Engineer: The target is coenzyme PQQ synthesis protein D, or PqqD, from Streptomyces. Its sequence is: MAFRLHRHVTAVTTDTGMVILDERTGGYFELNGTGSATLTALLNGASQEEAVHRLTAGTDATPAQAAADVNAFLADLARRGLGSLA

The site spans strand and helix surfaces, and the starting binder is this nanobody: QVQLVESGGGLVQAEGSLRLSCLVSGDVPSLDGIGWYRQAPGKQREFVARIGTLDLISYADSVRGRFTISKDNSKKTLYLQMGSLQPEDTAVYYCRLESGRTYWGQGTQVTVSS

Predicted starting complex, target first:
Amino acid sequence: MAFRLHRHVTAVTTDTGMVILDERTGGYFELNGTGSATLTALLNGASQEEAVHRLTAGTDATPAQAAADVNAFLADLARRGLGSLA
Amino acid sequence: QVQLVESGGGLVQAEGSLRLSCLVSGDVPSLDGIGWYRQAPGKQREFVARIGTLDLISYADSVRGRFTISKDNSKKTLYLQMGSLQPEDTAVYYCRLESGRTYWGQGTQVTVSS
Repeated sequence: MAFRLHRHVTAVTTDTGMVILDERTGGYFELNGTGSATLTALLNGASQEEAVHRLTAGTDATPAQAAADVNAFLADLARRGLGSLA
Repeated sequence: QVQLVESGGGLVQAEGSLRLSCLVSGDVPSLDGIGWYRQAPGKQREFVARIGTLDLISYADSVRGRFTISKDNSKKTLYLQMGSLQPEDTAVYYCRLESGRTYWGQGTQVTVSS
């Protein structure tokens, strides 16, 4: 499954990470570090397994912890109306 | 068993700064989803800022650029650095944690005088 931002949501890469704007609600979100790398990979078509692998490689997280974090992260984005799994 | 205790509120002049803290006690798996809300007299409680999983940070439009949310996982403490405070920021500020269920602190009063 691929993750997609909703039509009214724009992600912009910055020097330090990423900014996400919800043009419908005016919501403003910031990511840096591994969060911005994880979302960027998923939006560019990386599988959730690849995102987990990248997160595990870049942090002290175990594969199980990284998988839980990616799942919770995507659920959080979906709950906020920013995107969904297609 | 899970408790959130806010501190750092007080009286400050307009354009001043305050730093709020929220200490989380009890057994929680993480601070993911922790944030700040506020309630001015006669108003509904409103969202201020939140830190989600992988440090996804969001701010209410009215505080963006003036407030900074952060956390220290080792101290189980959430912070809100408030700058350029205005009388409209006067409210009771509440810490909120969403971890299986919703937990609220008792609140800390912030009063901004002109």

How do they meet?

Analyst: Structures and outcomes here are all computed, not measured, so each binding change is a prediction. Numbering runs sequentially along each chain, without an antibody scheme.

The binder mainly uses CDR2. Its Thr53 and Leu54 rest on the target's helices, Leu56 sits against a hydrophobic patch, and Ile57 pairs with a strand. Binder Arg50 forms a salt bridge with target Asp76, and framework Arg64 touches target Tyr28.

Engineer: I'm deciding whether to order the binder's Ser58 to Arg variant. How does it compare with the starting design?

Analyst: It fares worse; predicted binding drops. Both side chains touch target Phe29, but arginine brings a positive charge close to target Arg80, so repulsion is a likely cause. The starting design remains the current lead.

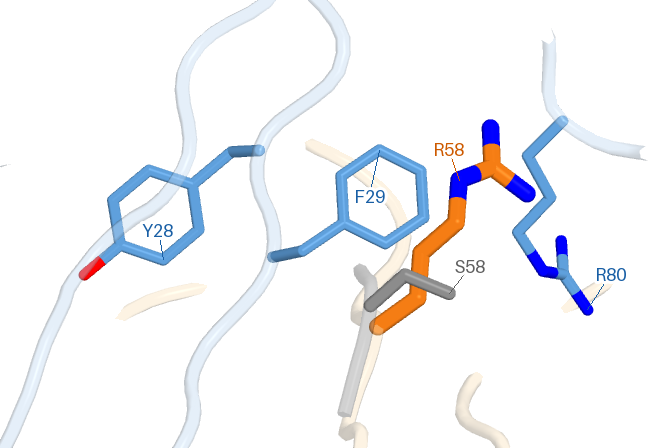
Binder Ser58 to Arg near target Tyr28, Phe29 and Arg80, with the old side chain gray, the new one orange and target residues blue. Here and below, any dashes link polar atoms that lie close in one sampled model; the text counts only contacts that most of the models share.

Engineer: What is the impact of binder Leu56 to Glu together with Glu98 to Leu?

Analyst: Predicted binding strength decreases sharply. Leu56 lies against target Phe29, Leu31 and Leu77, while Glu98, in CDR3, has no consistent contact. The variant cannot be placed reliably. A charge on that hydrophobic patch is the likelier problem, though the substitutions aren't separated.

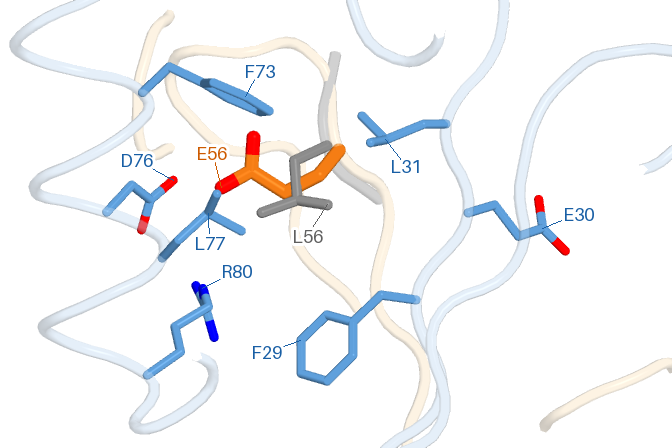
Binder Leu56 to Glu, overlaid on the earlier pose, with target Phe29, Leu31 and Leu77.

Engineer: Does binder Leu56 to Met reduce affinity?

Analyst: Yes, modelled affinity seems to decrease. Methionine keeps leucine's partners and also reaches target Phe73, so the contacts don't explain the loss. Perhaps branched leucine fits better than a longer, more flexible chain.

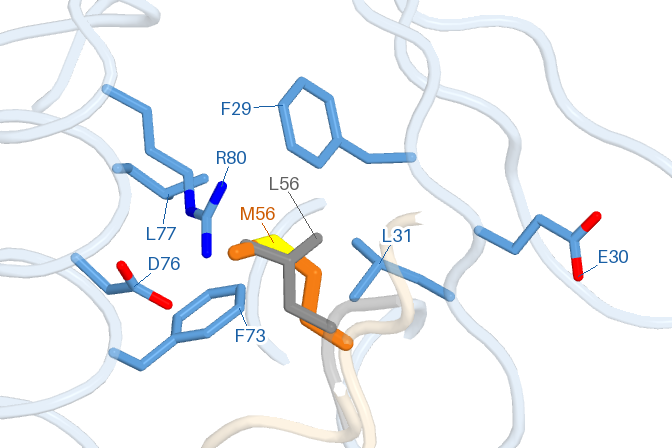
Binder Leu56 to Met among target Phe29, Leu31, Phe73 and Leu77.

Engineer: Summarise the consequence of binder Asp55 to Lys.

Analyst: Greatly reduced binding is predicted. This CDR2 aspartate only grazes target Glu30 and Leu31, yet with lysine no dependable pose emerges. Such light contacts don't account for that; aspartate may help shape the loop.

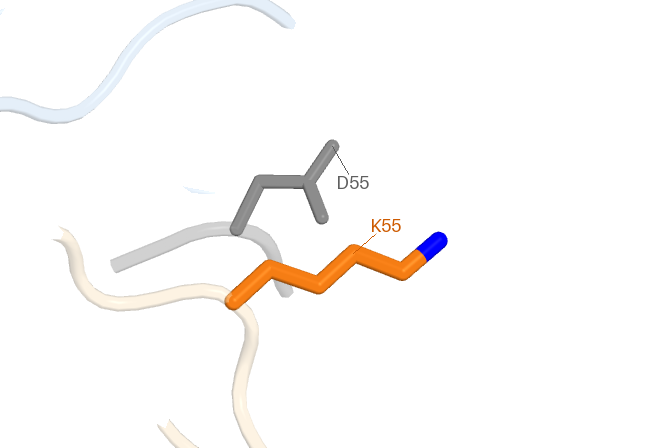
Close-up of binder Asp55 to Lys.

Engineer: What does binder Ser58 to Ile do to affinity?

Analyst: It reduces predicted affinity. Serine rests on target Phe29, whereas isoleucine leaves the binder's placement uncertain. A branched, nonpolar side chain may fit poorly beside that strand.

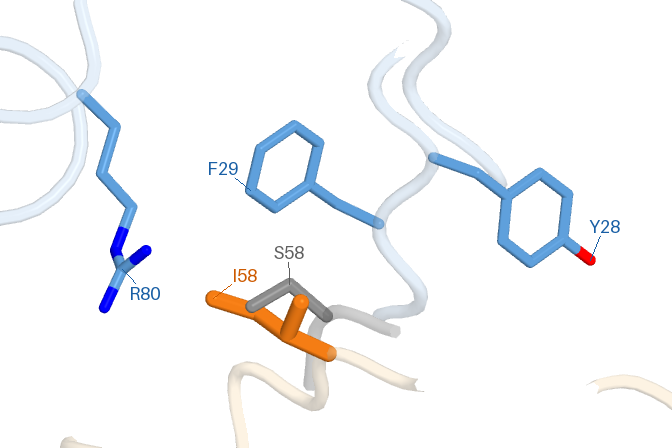
Binder Ser58 to Ile near target Tyr28, Phe29 and Arg80.

Engineer: Does binder Ile57 to Lys favour binding or disfavour it?

Analyst: The prediction favours it. The backbone hydrogen bond to target Glu30 persists, and binder Tyr59 now leans on that glutamate too. Lysine's positive charge may suit its acidic neighbour, although no salt bridge appears. This variant becomes the current lead.

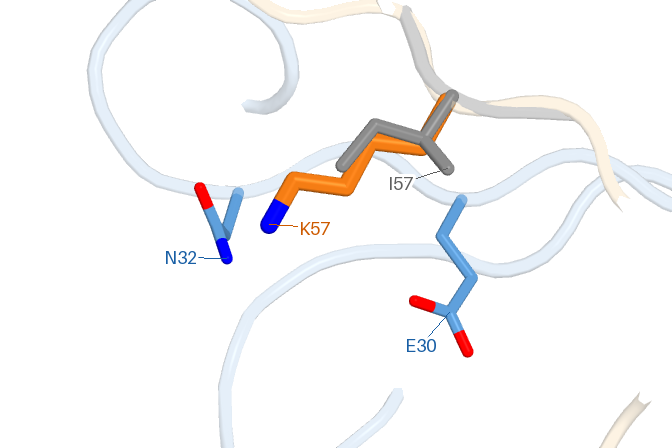
Binder Ile57 to Lys beside target Glu30 and Asn32.

Engineer: With Lys57 in place, how does binder Ser58 to Ile compare with the current lead?

Analyst: Much worse; computed binding drops steeply. Serine's contact with target Phe29 again gives way to an uncertain pose, suggesting that the neighbouring lysine does nothing to accommodate isoleucine.

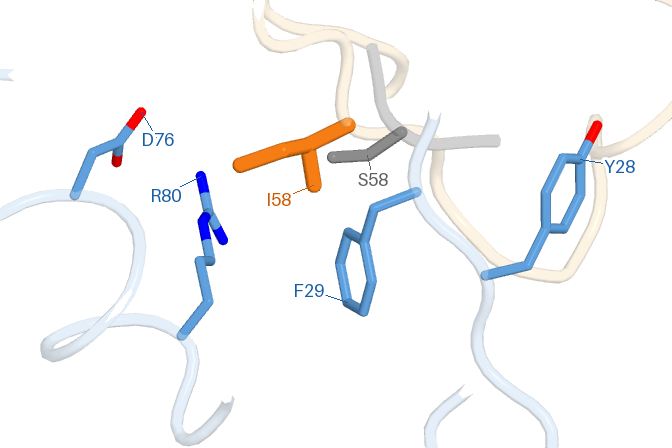
Binder Ser58 to Ile with target Tyr28, Phe29, Asp76 and Arg80.

Engineer: Identify the impact of binder Leu54 to Trp plus Ser58 to Asn.

Analyst: Predicted binding strength increases. In the current lead, Leu54 touches target Gly35, Thr38 and Phe73. Tryptophan keeps those, extends to target Thr34, Leu55, Asp69 and Val70, and hydrogen bonds through its backbone with target Asn32. Binder Asn58 stays against target Phe29 and adds a hydrogen bond to Arg80.

Nearby, binder Asp55 gains contact with target Asn32, and binder Leu56 with target Arg80. Binder Thr53 leaves target Ala72, and binder Tyr59 loses its packing and backbone hydrogen bond with target Tyr28.

The broad ring plausibly fills the helical surface better, while a neutral amide suits a nearby arginine, but neither substitution can take the credit alone. Both carry forward.

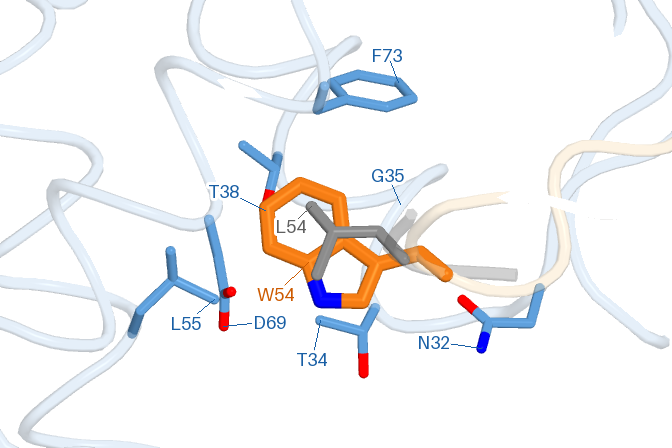
Binder Leu54 to Trp among target Asn32, Thr34, Gly35, Thr38, Leu55, Asp69 and Phe73.

Engineer: Does binder Tyr59 to Trp reduce affinity?

Analyst: No, modelled affinity seems to increase. Tyrosine only brushes target Tyr28 and Glu30, whereas tryptophan settles against both, although binder Lys57 stops packing against Glu30. The larger ring probably covers the strand more fully. Trp59 joins the current lead.

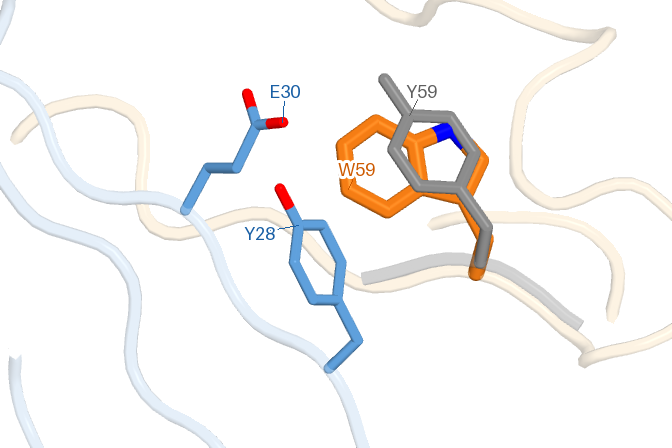
Binder Tyr59 to Trp beside target Tyr28 and Glu30.

Engineer: What is the binding consequence of binder Gly52 to Ala?

Analyst: Enhanced binding is expected. This CDR2 glycine has no stable target contact; alanine just reaches target Asp76, while binder Leu56 loses contact with target Arg80. That hardly explains the gain. A small methyl group might steady the loop without crowding it. Ala52 is kept.

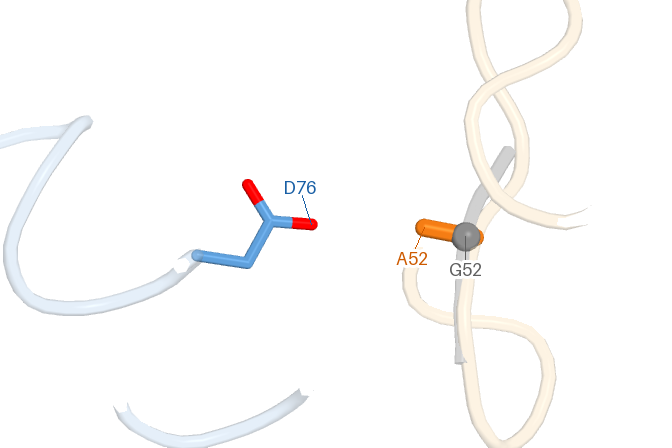
Binder Gly52 to Ala near target Asp76.

Engineer: What do binder Asp55 to Phe and Leu56 to Phe together do to affinity?

Analyst: They reduce predicted affinity greatly. In the current lead, Asp55 touches target Asn32, and Leu56 nestles against target Phe29, Leu31, Asp76 and Leu77. The variant has no trustworthy pose. Adjacent rings may crowd the interface, but either substitution could be responsible.

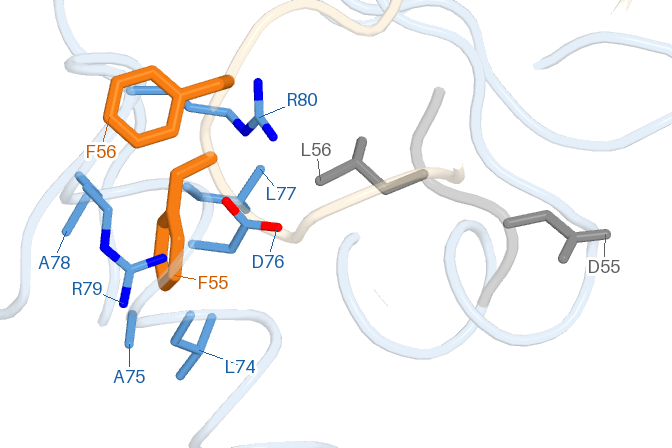
Binder Asp55 to Phe and Leu56 to Phe, overlaid on the earlier pose, near target Asp76, Leu77 and Arg80.

Engineer: Does binder Ala52 to Tyr with Trp54 to Asn favour binding or disfavour it?

Analyst: The pair strongly disfavours it in the prediction, and the binder's position becomes uncertain. Asparagine is probably too small and polar to replace tryptophan across the target's helices, while tyrosine may not fit where alanine skims target Asp76. Their effects can't be separated.

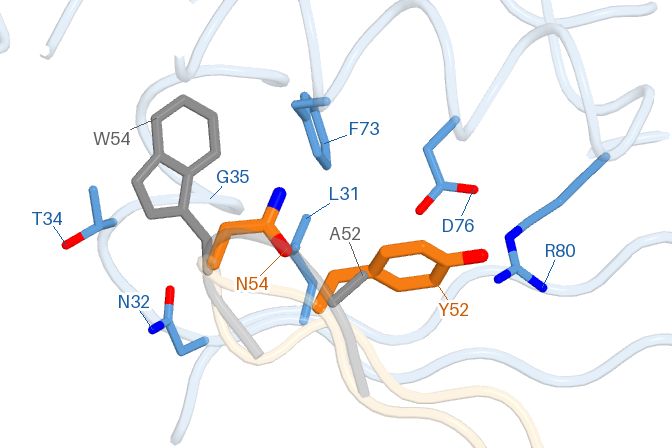
Binder Trp54 to Asn and Ala52 to Tyr, overlaid on the earlier pose, with target Asn32, Gly35, Phe73 and Asp76.

Engineer: Is binder Pro29 to Ser better or worse than the current lead?

Analyst: Neither; predicted binding is about the same. This CDR1 position makes no lasting target contact with either side chain. Binder Asn58 loses its hydrogen bond to target Arg80, which suggests that bond isn't essential. The current lead keeps proline.

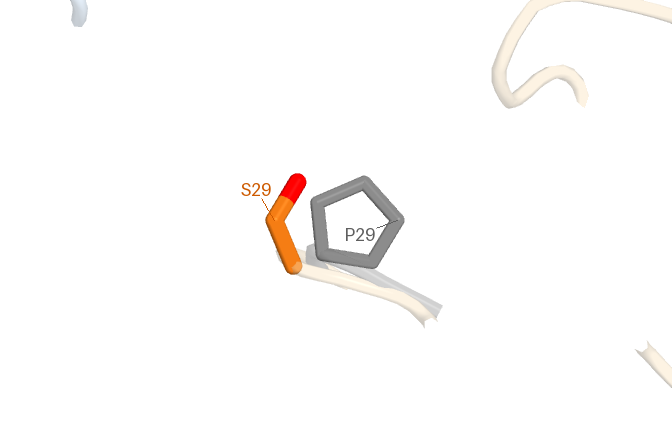
Close-up of binder Pro29 to Ser.

Engineer: How do binder Ala52 to His and Asn58 to Phe together affect binding strength?

Analyst: Computed binding strength decreases sharply, with no reliable pose. Histidine adds bulk where alanine lightly meets target Asp76. Phenylalanine replaces a compact amide beside target Phe29, and its ring cannot make the same hydrogen bond to Arg80. Crowding at either position is plausible.

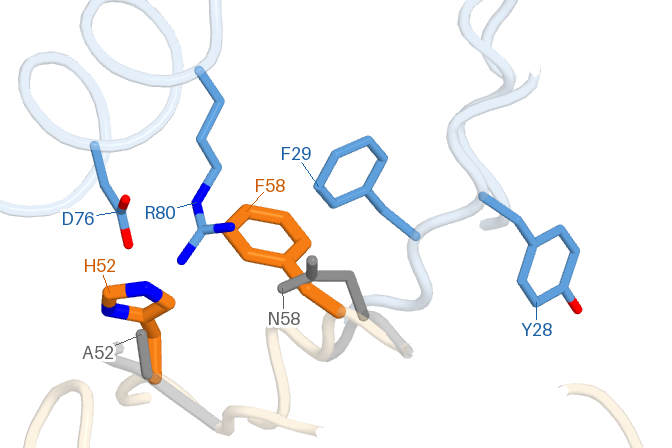
Binder Asn58 to Phe and Ala52 to His, overlaid on the earlier pose, with target Tyr28, Phe29, Asp76 and Arg80.

Engineer: Does binder Leu56 to His reduce affinity?

Analyst: Yes, predicted affinity seems to fall a long way. Leucine's fit against target Phe29, Leu31, Asp76 and Leu77 gives way to an unresolved placement. A flat, polar ring probably matches this largely hydrophobic patch poorly.

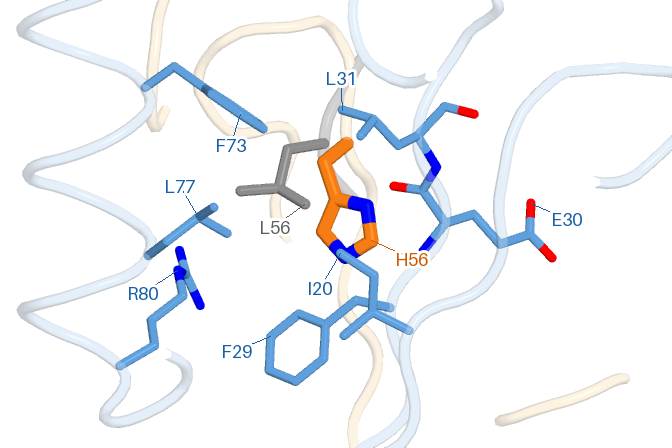
Binder Leu56 to His, overlaid on the earlier pose, among target Phe29, Leu31, Phe73 and Leu77.

Engineer: Summarise the consequence of binder Leu56 to Asp.

Analyst: Greatly reduced binding is expected, again without a settled pose. Aspartate resembles leucine in outline, but burying its charge against target Phe29, Leu31 and Leu77 would probably mean shedding water with little in return.

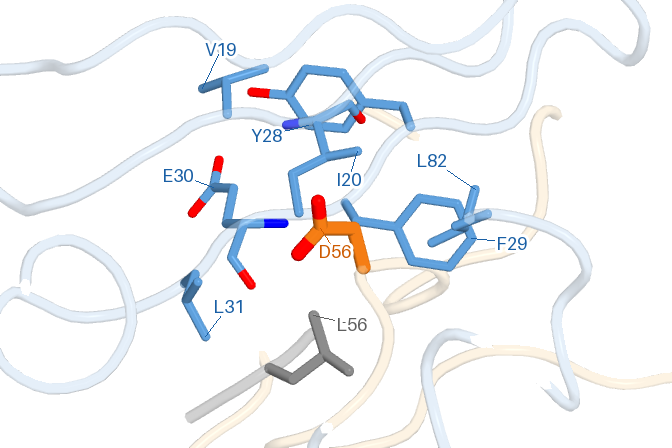
Binder Leu56 to Asp, overlaid on the earlier pose, near target Tyr28, Phe29, Glu30 and Leu31.

Engineer: Which design comes out best overall?

Analyst: The one combining Gly52 to Ala, Leu54 to Trp, Ile57 to Lys, Ser58 to Asn and Tyr59 to Trp. It has a confidently modelled interface and is predicted to bind far better than the start. Its sequence is: QVQLVESGGGLVQAEGSLRLSCLVSGDVPSLDGIGWYRQAPGKQREFVARIATWDLKNWADSVRGRFTISKDNSKKTLYLQMGSLQPEDTAVYYCRLESGRTYWGQGTQVTVSS

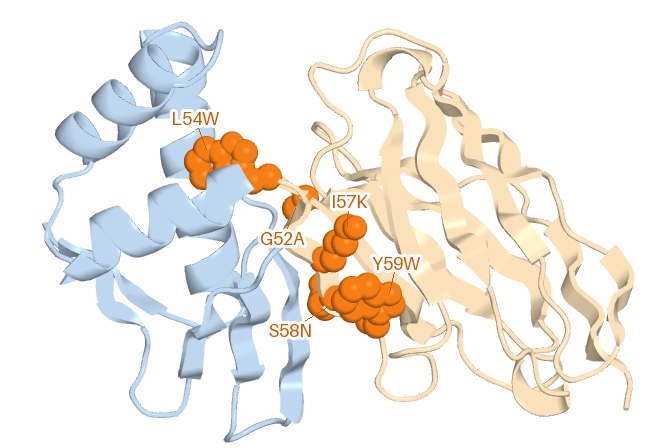
The whole final complex, with the target pale blue, the binder pale orange and side chains that differ from the start as orange spheres.

Engineer: What does this target want from a binder?

Analyst: The predictions favour a CDR2 that pairs its backbone with target Glu30 and Asn32 while covering the neighbouring hydrophobic surface. Binder position 56 prefers leucine against target Phe29, Leu31 and Leu77; even methionine falls short. Tryptophan suits binder position 59, over target Tyr28 and Glu30, and lysine suits position 57. Binder Trp54 on the helices and Asn58 beside target Arg80 are favoured as a pair. At binder position 52, alanine is preferred to glycine.

On the binder, the predictions argue against charged or polar side chains at 56, lysine in place of Asp55, and arginine or isoleucine at 58, where a small, neutral, polar residue seems best. Rings at 52, 55 and 58, phenylalanine at 56 and asparagine at 54 also look risky, though that evidence comes only from paired substitutions.